A tyrosine with two binder helices closing around it is the landmark of this site, a helical surface on the DUF3077 domain-containing protein of Dyella solisilvae. The binder is a 93-residue minibinder. All structures and changes in binding described here are computed, and none has been confirmed by measurement.

Target sequence: MQTERTHPVSHALVVARACAELALEAETEGSFARPLAASLSVAASDAAGRLKAFLSTHGDTISPDLVHRSFQAQSDLAAIAQFAGLVLTYTSTPRDGSYLAKIVRHTANHAVECLSRVEEVCNL

Starting design: MKKFLKKKLKKVKKMKPKEIKKEIRDFAKEAKKIVKELSDQDVQNIKLFLVDVIRYLLERKKKTDDPEEKKIMQETMDESLQDIMDLFDEKSG

Here is the predicted structure of the unmutated complex.
């Protein structure tokens, strides 16, 4: 058997950092390209789902504070998927897309803060 | 807050487009008025509620033949997107 997946917290941290960096780039360019928004929406949704599964099955193996931080990050990643997903279904101007990217960046930065603490404490 | 917003979305889905426009406009105005008193999570949940309203109206507009109702739904979606941006800006201050 091959080990193919990173720990859900580590994976979510990678995704959150990518969301923050790529959202900043879109914000700087003044638009949120649909292929980028789709990629971020899918990645954030997957990371949120994997964090949710981790918390459901292993949440009692970490402190209540780390559970809380992981849950906040799960919520952030789910929100990122929703804001980025809106670009795919309803964005009428580049300015609207840039604003959604700004919201994604801020939400992603909060997730990074939460997950960095969990990763550090858990030696991941 | 989440339970309140889920109930509000169900109520919105039973309204006529003109009623939805008034309901969402009034709700967003009130949310902006108290935005600095709301928790970060409550403001986020309100923004996500507005995303749900936009998505619902997109689907409903596809099934609607009345040009005036289509126009009203489009206006509501446009206003809701602006409200999301305004709430973010006002909370981020």
């Amino acid at each position: 058997m091959q080990t193919e997946r990173t720990h859900p917290v580590s994976h979510a941290l990678v995704v959150a950092r990518a969301c923050a960096e790529l959202a900043l780039e879109a914000e700087t360019e003044g638009s949120f390209a649909r292929p980028l928004a789709a990629s971020l929406s899918v990645a954030a949704s997957d990371a949120a789902g994997r964090l949710k599964a981790f918390l459901s099955t292993h949440g009692d193996t970490i402190s209540p504070d780390l559970v809380h931080r992981s849950f906040q990050a799960q919520s952030d990643l789910a929100a990122i998927a929703q804001f980025a997903g809106l670009v795919l279904t309803y964005t009428s101007t580049p300015r609207d897309g840039s604003y959604l990217a700004k919201i994604v960046r801020h939400t992603a930065n909060h997730a990074v803060e939460c997950l960095s603490r969990v990763e550090e404490v858990c030696n991941l | 807050m989440k339970k309140f917003l889920k109930k509000k979305l169900k109520k919105v889905k039973k309204m006529k487009p003109k009623e939805i426009k008034k309901e969402i406009r009034d709700f967003a105005k009130e949310a902006k008025k108290i935005v600095k008193e709301l928790s970060d999570q409550d403001v986020q949940n309100i923004k996500l509620f507005l995303v749900d309203v936009i998505r619902y109206l997109l689907e409903r507009k596809k099934k609607t033949d009345d040009p005036e109702e289509k126009k009203i739904m489009q206006e509501t979606m446009d206003e809701s997107l602006q409200d999301i941006m305004d709430l973010f800006d006002e909370k981020s201050g």

That tyrosine is target Y90. Binder helix 3 runs across target A79, Q82, F83, L86 and T89 to reach it, and helix 4 continues from it toward D96, Y99, K102, I103 and H106. Each candidate is made from the baseline, the best design so far, and every substitution is in the binder.

The first candidate combines F88V and D89A on helix 4, where F88 lies against target K102, I103 and H106, and D89 hydrogen-bonds to target Y99. The complex is predicted to be far less tight than the starting one. No reliable binding pose emerges. Losing the ring, the hydrogen bond or both could be responsible.

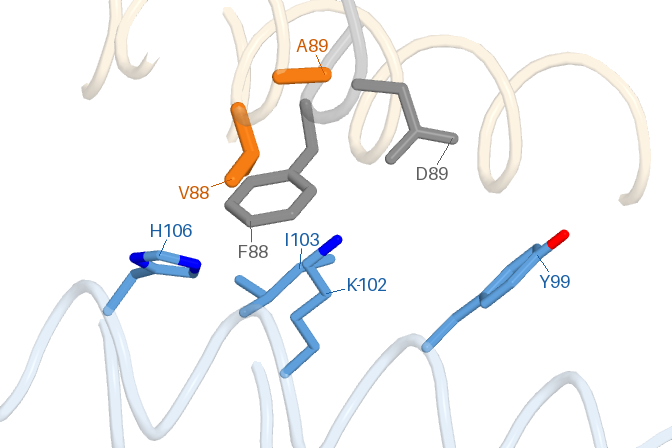
F88V and D89A near target Y99, K102, I103 and H106, with old side chains gray, new ones orange and target residues blue. These views use one predicted model apiece and draw its polar contacts as dashes; the text goes by what most predictions agree on, which may be fewer bonds.

Next, L81F replaces a leucine touching target Y90, D96 and L100, while F88Y adds a hydroxyl to the ring beside target I103. Predicted binding is greatly diminished, and the binder cannot be placed with confidence. Both side chains grow, so crowding at either is plausible.

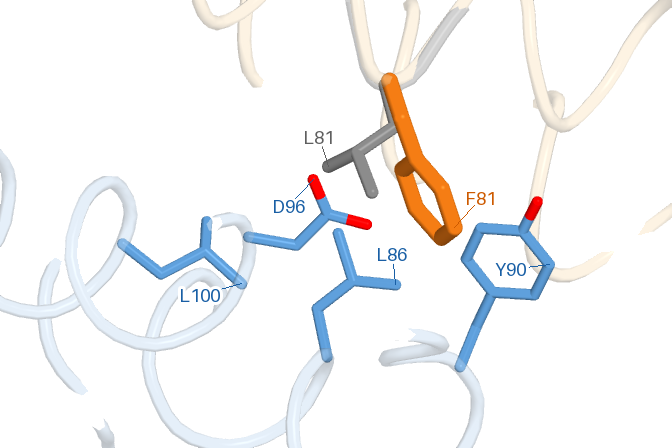
L81F laid onto the baseline pose, with target L86, Y90, D96 and L100.

Q74I changes a helix 4 glutamine that only grazes target Y90. Relative to the baseline, it makes the modelled interaction much weaker, with no dependable pose. So slight a contact does not explain the loss.

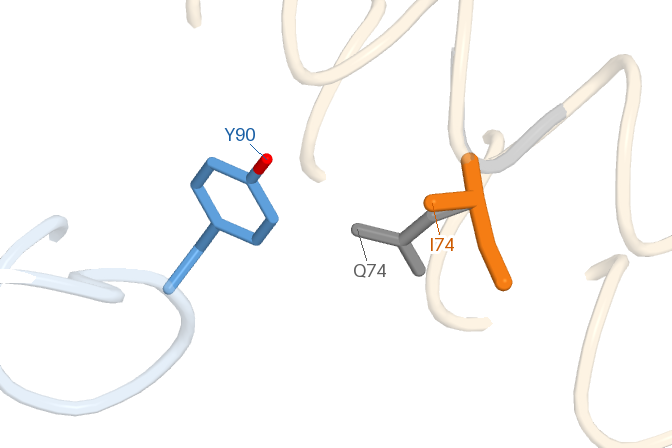
Q74I laid onto the baseline pose, beside target Y90.

I84D alters a helix 4 isoleucine in light contact with target F83 and I103. Binding is expected to fall sharply. The pose becomes uncertain, probably because a carboxylate is costly to shield from water among hydrophobic neighbours.

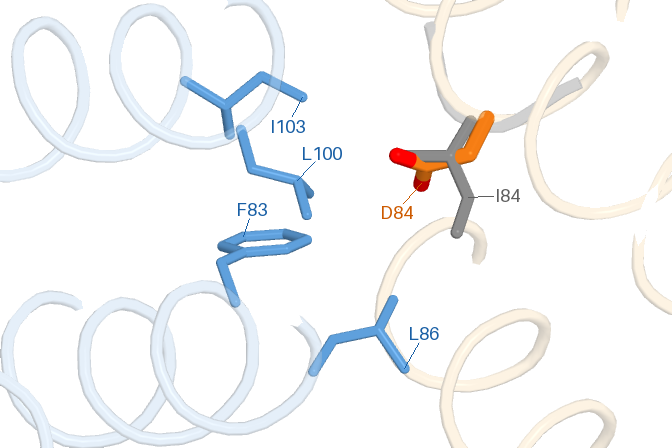
I84D laid onto the baseline pose, among target F83, L86, L100 and I103.

D89L, on its own, replaces the aspartate bonded to target Y99. Following this substitution, the binder is predicted to bind far less tightly, without a well-defined pose. Leucine can neither accept that hydrogen bond nor complement nearby target K102, which may be the reason.

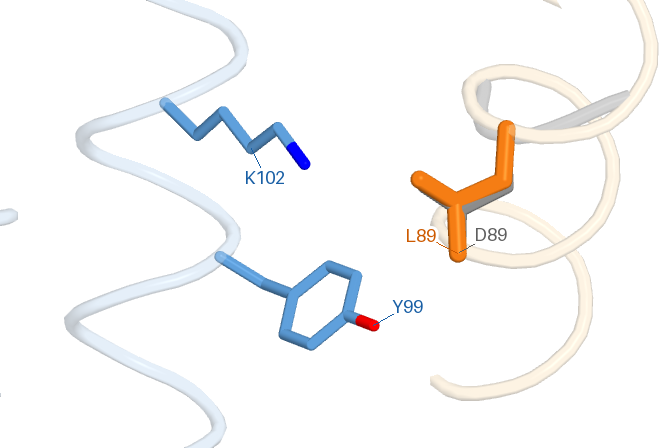
D89L laid onto the baseline pose, with target Y99 and K102.

S92Y enlarges a serine at the end of helix 4 that has no persistent target contact. The predicted complex is tighter than the baseline. The tyrosine rests against target H106, probably extending the interface, and binder Q44 gains a contact with target A79. S92Y is carried forward.

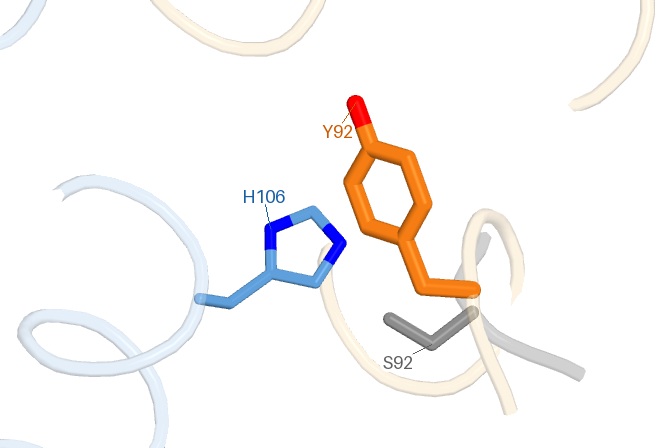
S92Y beside target H106.

M77I and M85H change two helix 4 methionines, the first against target Y90 and the second against target D96 and Y99. Computed binding is greatly diminished. Isoleucine still meets Y90, while histidine keeps Y99 but loses D96. A rigid ring may fit here less well than a flexible chain, though the two effects cannot be separated.

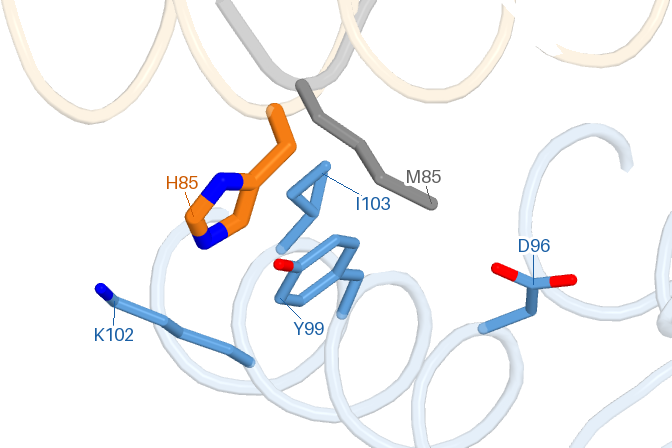
M85H with target D96, Y99, K102 and I103.

Q74M replaces a glutamine that, in this baseline, hydrogen-bonds to target Y90. It makes the predicted interaction much weaker and leaves no trustworthy pose. Taken with Q74I, this suggests that the polar amide matters.

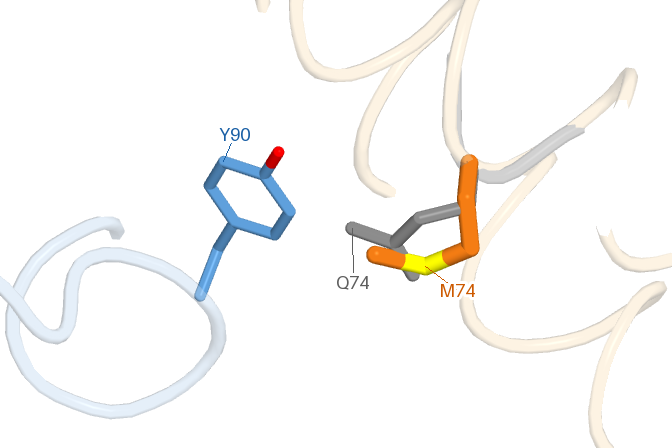
Q74M laid onto the baseline pose, beside target Y90.

L81R puts a charge where leucine contacts target Y90 and D96. Binding is expected to fall steeply. Yet the arginine hydrogen-bonds to Y90 and forms a salt bridge with D96, and binder Q44 gains a hydrogen bond to target D76. These bonds may not repay the cost of partly burying a charge near target L86 and L100.

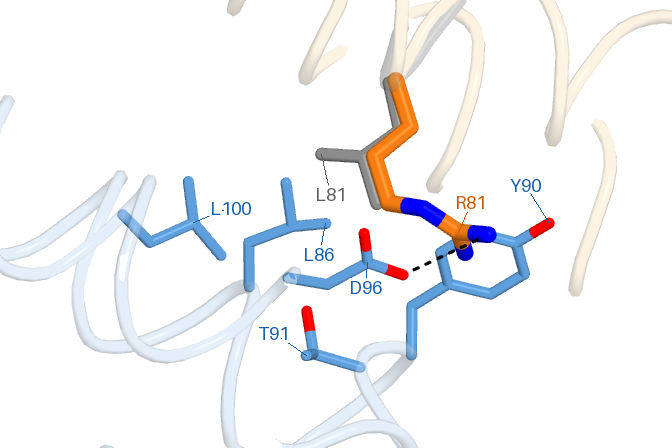
L81R among target L86, Y90, D96 and L100.

L81K changes the same leucine, together with L58M on helix 3, where leucine touches target T89. This binder is predicted to bind far less tightly. M58 shifts to target Y90, and K81 forms a salt bridge with target D96. The resemblance to L81R points to the charge at 81, although this pair does not isolate it.

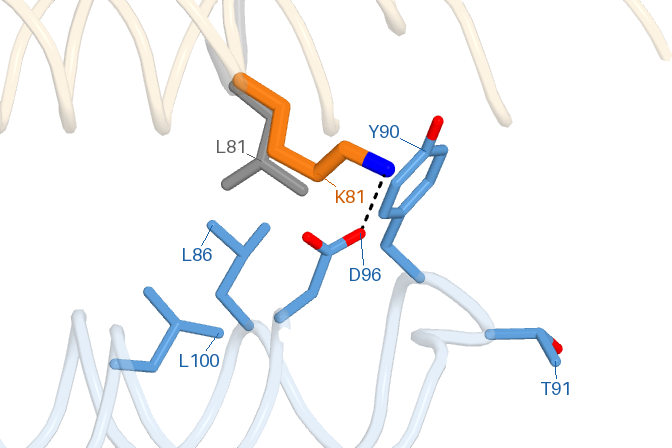
L81K among target L86, Y90, D96 and L100.

D89L returns alongside Y92H. The aspartate now only brushes target Y99 and K102, while the tyrosine lies on target H106. The modelled complex is far less tight than the baseline. H92 still meets H106, and L89 scarcely reaches Y99. The earlier result for D89L makes it a suspect, but the smaller ring may contribute.

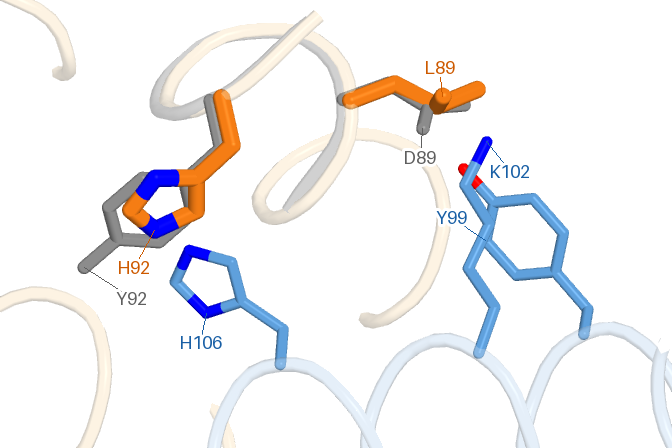
D89L and Y92H with target Y99, K102 and H106.

L81M and M85K act one helical turn apart, where L81 touches target Y90 and D96, and M85 touches target D96 and Y99. Predicted binding is enhanced. M81 settles against target Y90 and L100, while K85 keeps the old contacts and adds a salt bridge to D96. A likely reading is that the acid gains a partner while position 81 stays hydrophobic. Both substitutions join the baseline, with the credit unresolved.

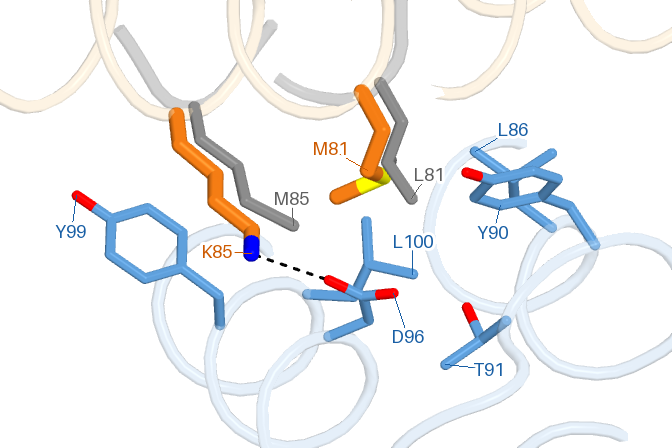
L81M and M85K with target Y90, D96, Y99 and L100.

M77V shortens a methionine that now just skims target Y90. The predicted interaction is neither appreciably stronger nor weaker. Valine packs against Y90, but binder L58 loses target T89 and binder F88 loses target Y99, perhaps an even trade. The baseline keeps methionine.

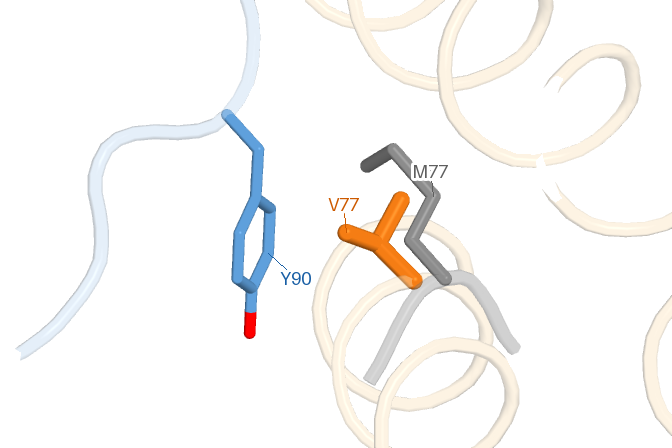
M77V beside target Y90.

On helix 3, R55K and L58M replace an arginine hydrogen-bonded to the backbone and side chain of target Q82, and a leucine against target T89 and Y90. Binding is expected to hold about level. K55 keeps a bond to Q82, M58 keeps Y90, and binder K85 comes near the like charge of target R95. These conservative changes seem tolerated, but are not retained.

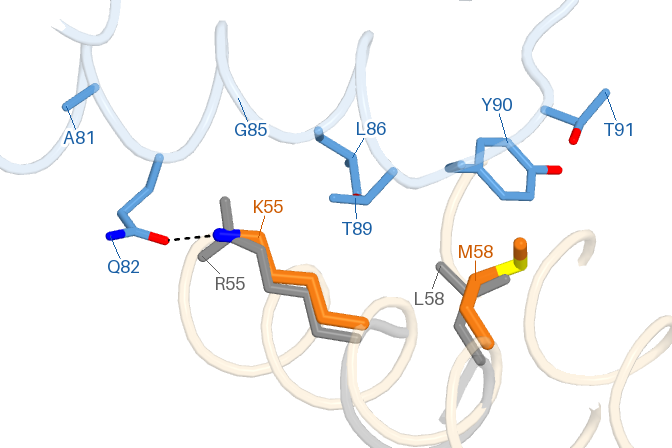
R55K and L58M with target Q82, L86, T89 and Y90.

K47L replaces a helix 3 lysine lying on target F83, and R55N shortens the arginine bonded to target Q82. Following these substitutions, the binder is predicted to bind more tightly. L47 stays on F83, and N55 hydrogen-bonds to target T89 instead. Leucine may suit the aromatic surface better, and asparagine has less flexibility to lose on binding. Either could help, and both are carried forward.

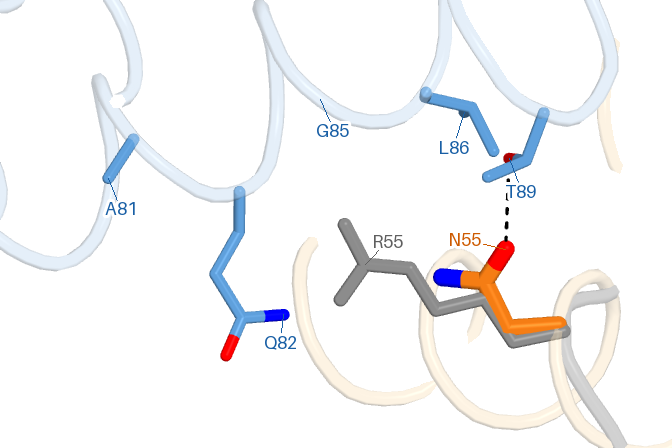
R55N with target Q82, G85, L86 and T89.

M81L restores leucine where methionine contacts target Y90 and L100, while F88M removes the ring spanning target Y99, K102, I103 and H106. The computed complex is far less tight than the baseline. L81 trades L100 for target D96, and M88 reaches only I103 and H106. Binder Q74 and D78 gain hydrogen bonds to Y90, but binder L48 and D89 lose packing against target F83 and Y99, respectively. Reduced coverage at 88 is a plausible cause, though M81L may share the blame.

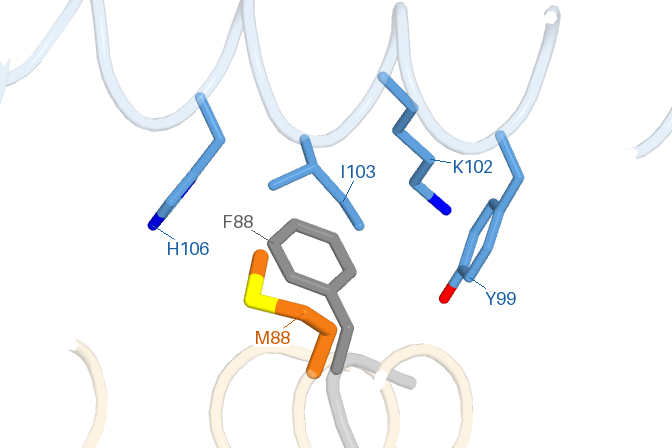
F88M with target Y99, K102, I103 and H106.

E90K reverses the charge of a helix 4 glutamate with no lasting target contact. Predicted binding is essentially preserved. The lysine also stays clear of the target, presumably why it matters little, and the baseline is unchanged.

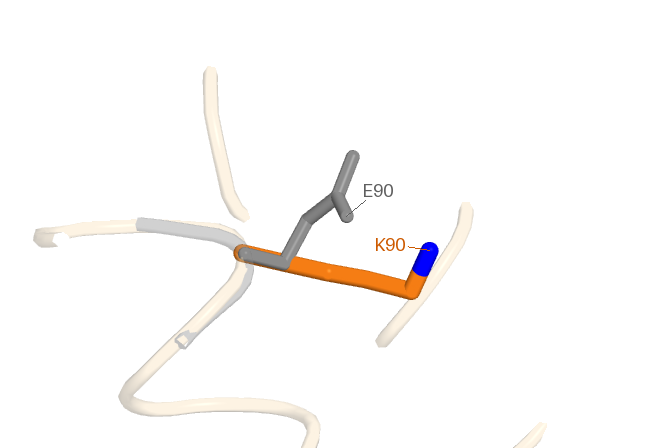
E90K, with no target residue close enough to draw.

K85R and Y92A alter the lysine that engages target D96 and Y99, and the tyrosine on target H106. Relative to the baseline, they make the predicted interaction weaker. Arginine preserves the salt bridge and the Y99 contacts, though it packs less against D96, while alanine loses H106. The missing ring is the likelier cause, given what S92Y does alone.

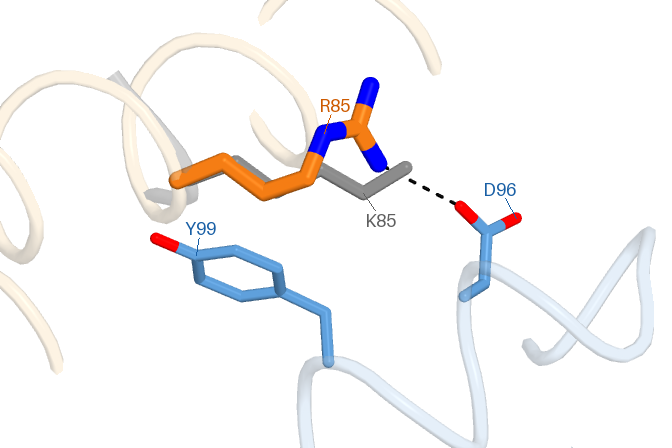
K85R with target D96 and Y99.

The best design overall carries K47L, R55N, L81M, M85K and S92Y. It is predicted to bind far better than the start, with a confidently modelled interface.

Final design: MKKFLKKKLKKVKKMKPKEIKKEIRDFAKEAKKIVKELSDQDVQNILLFLVDVINYLLERKKKTDDPEEKKIMQETMDESMQDIKDLFDEKYG

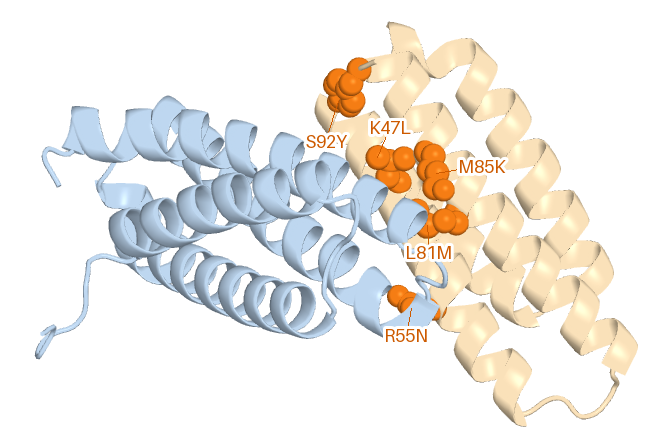
The final complex, with the target pale blue, the binder pale orange and side chains that differ from the start as orange spheres.

The predictions favor two helices presenting a hydrophobic face edged with polar partners. On helix 3, L47, L48, V51, I54 and L58 cover the target from A79 through F83 and L86 to Y90, while Q44, D52 and N55 hydrogen-bond to target D76, Q82 and T89. Of these binder positions, only 47, 55 and 58 were varied.

On helix 4, they favor surrounding target Y90 with polar Q74 and D78 and nonpolar side chains at 77 and 81, with methionine at 81 in the best combination. Further along, they favor lysine at 85 for target D96, aspartate at 89 for target Y99 and K102, and tyrosine at 92 for target H106. Phenylalanine at 88 looks worth keeping, though it was never changed alone. They disfavor hydrophobic replacements at 74 and 89, an acid at 84, and a positive charge at 81, even one that makes a salt bridge.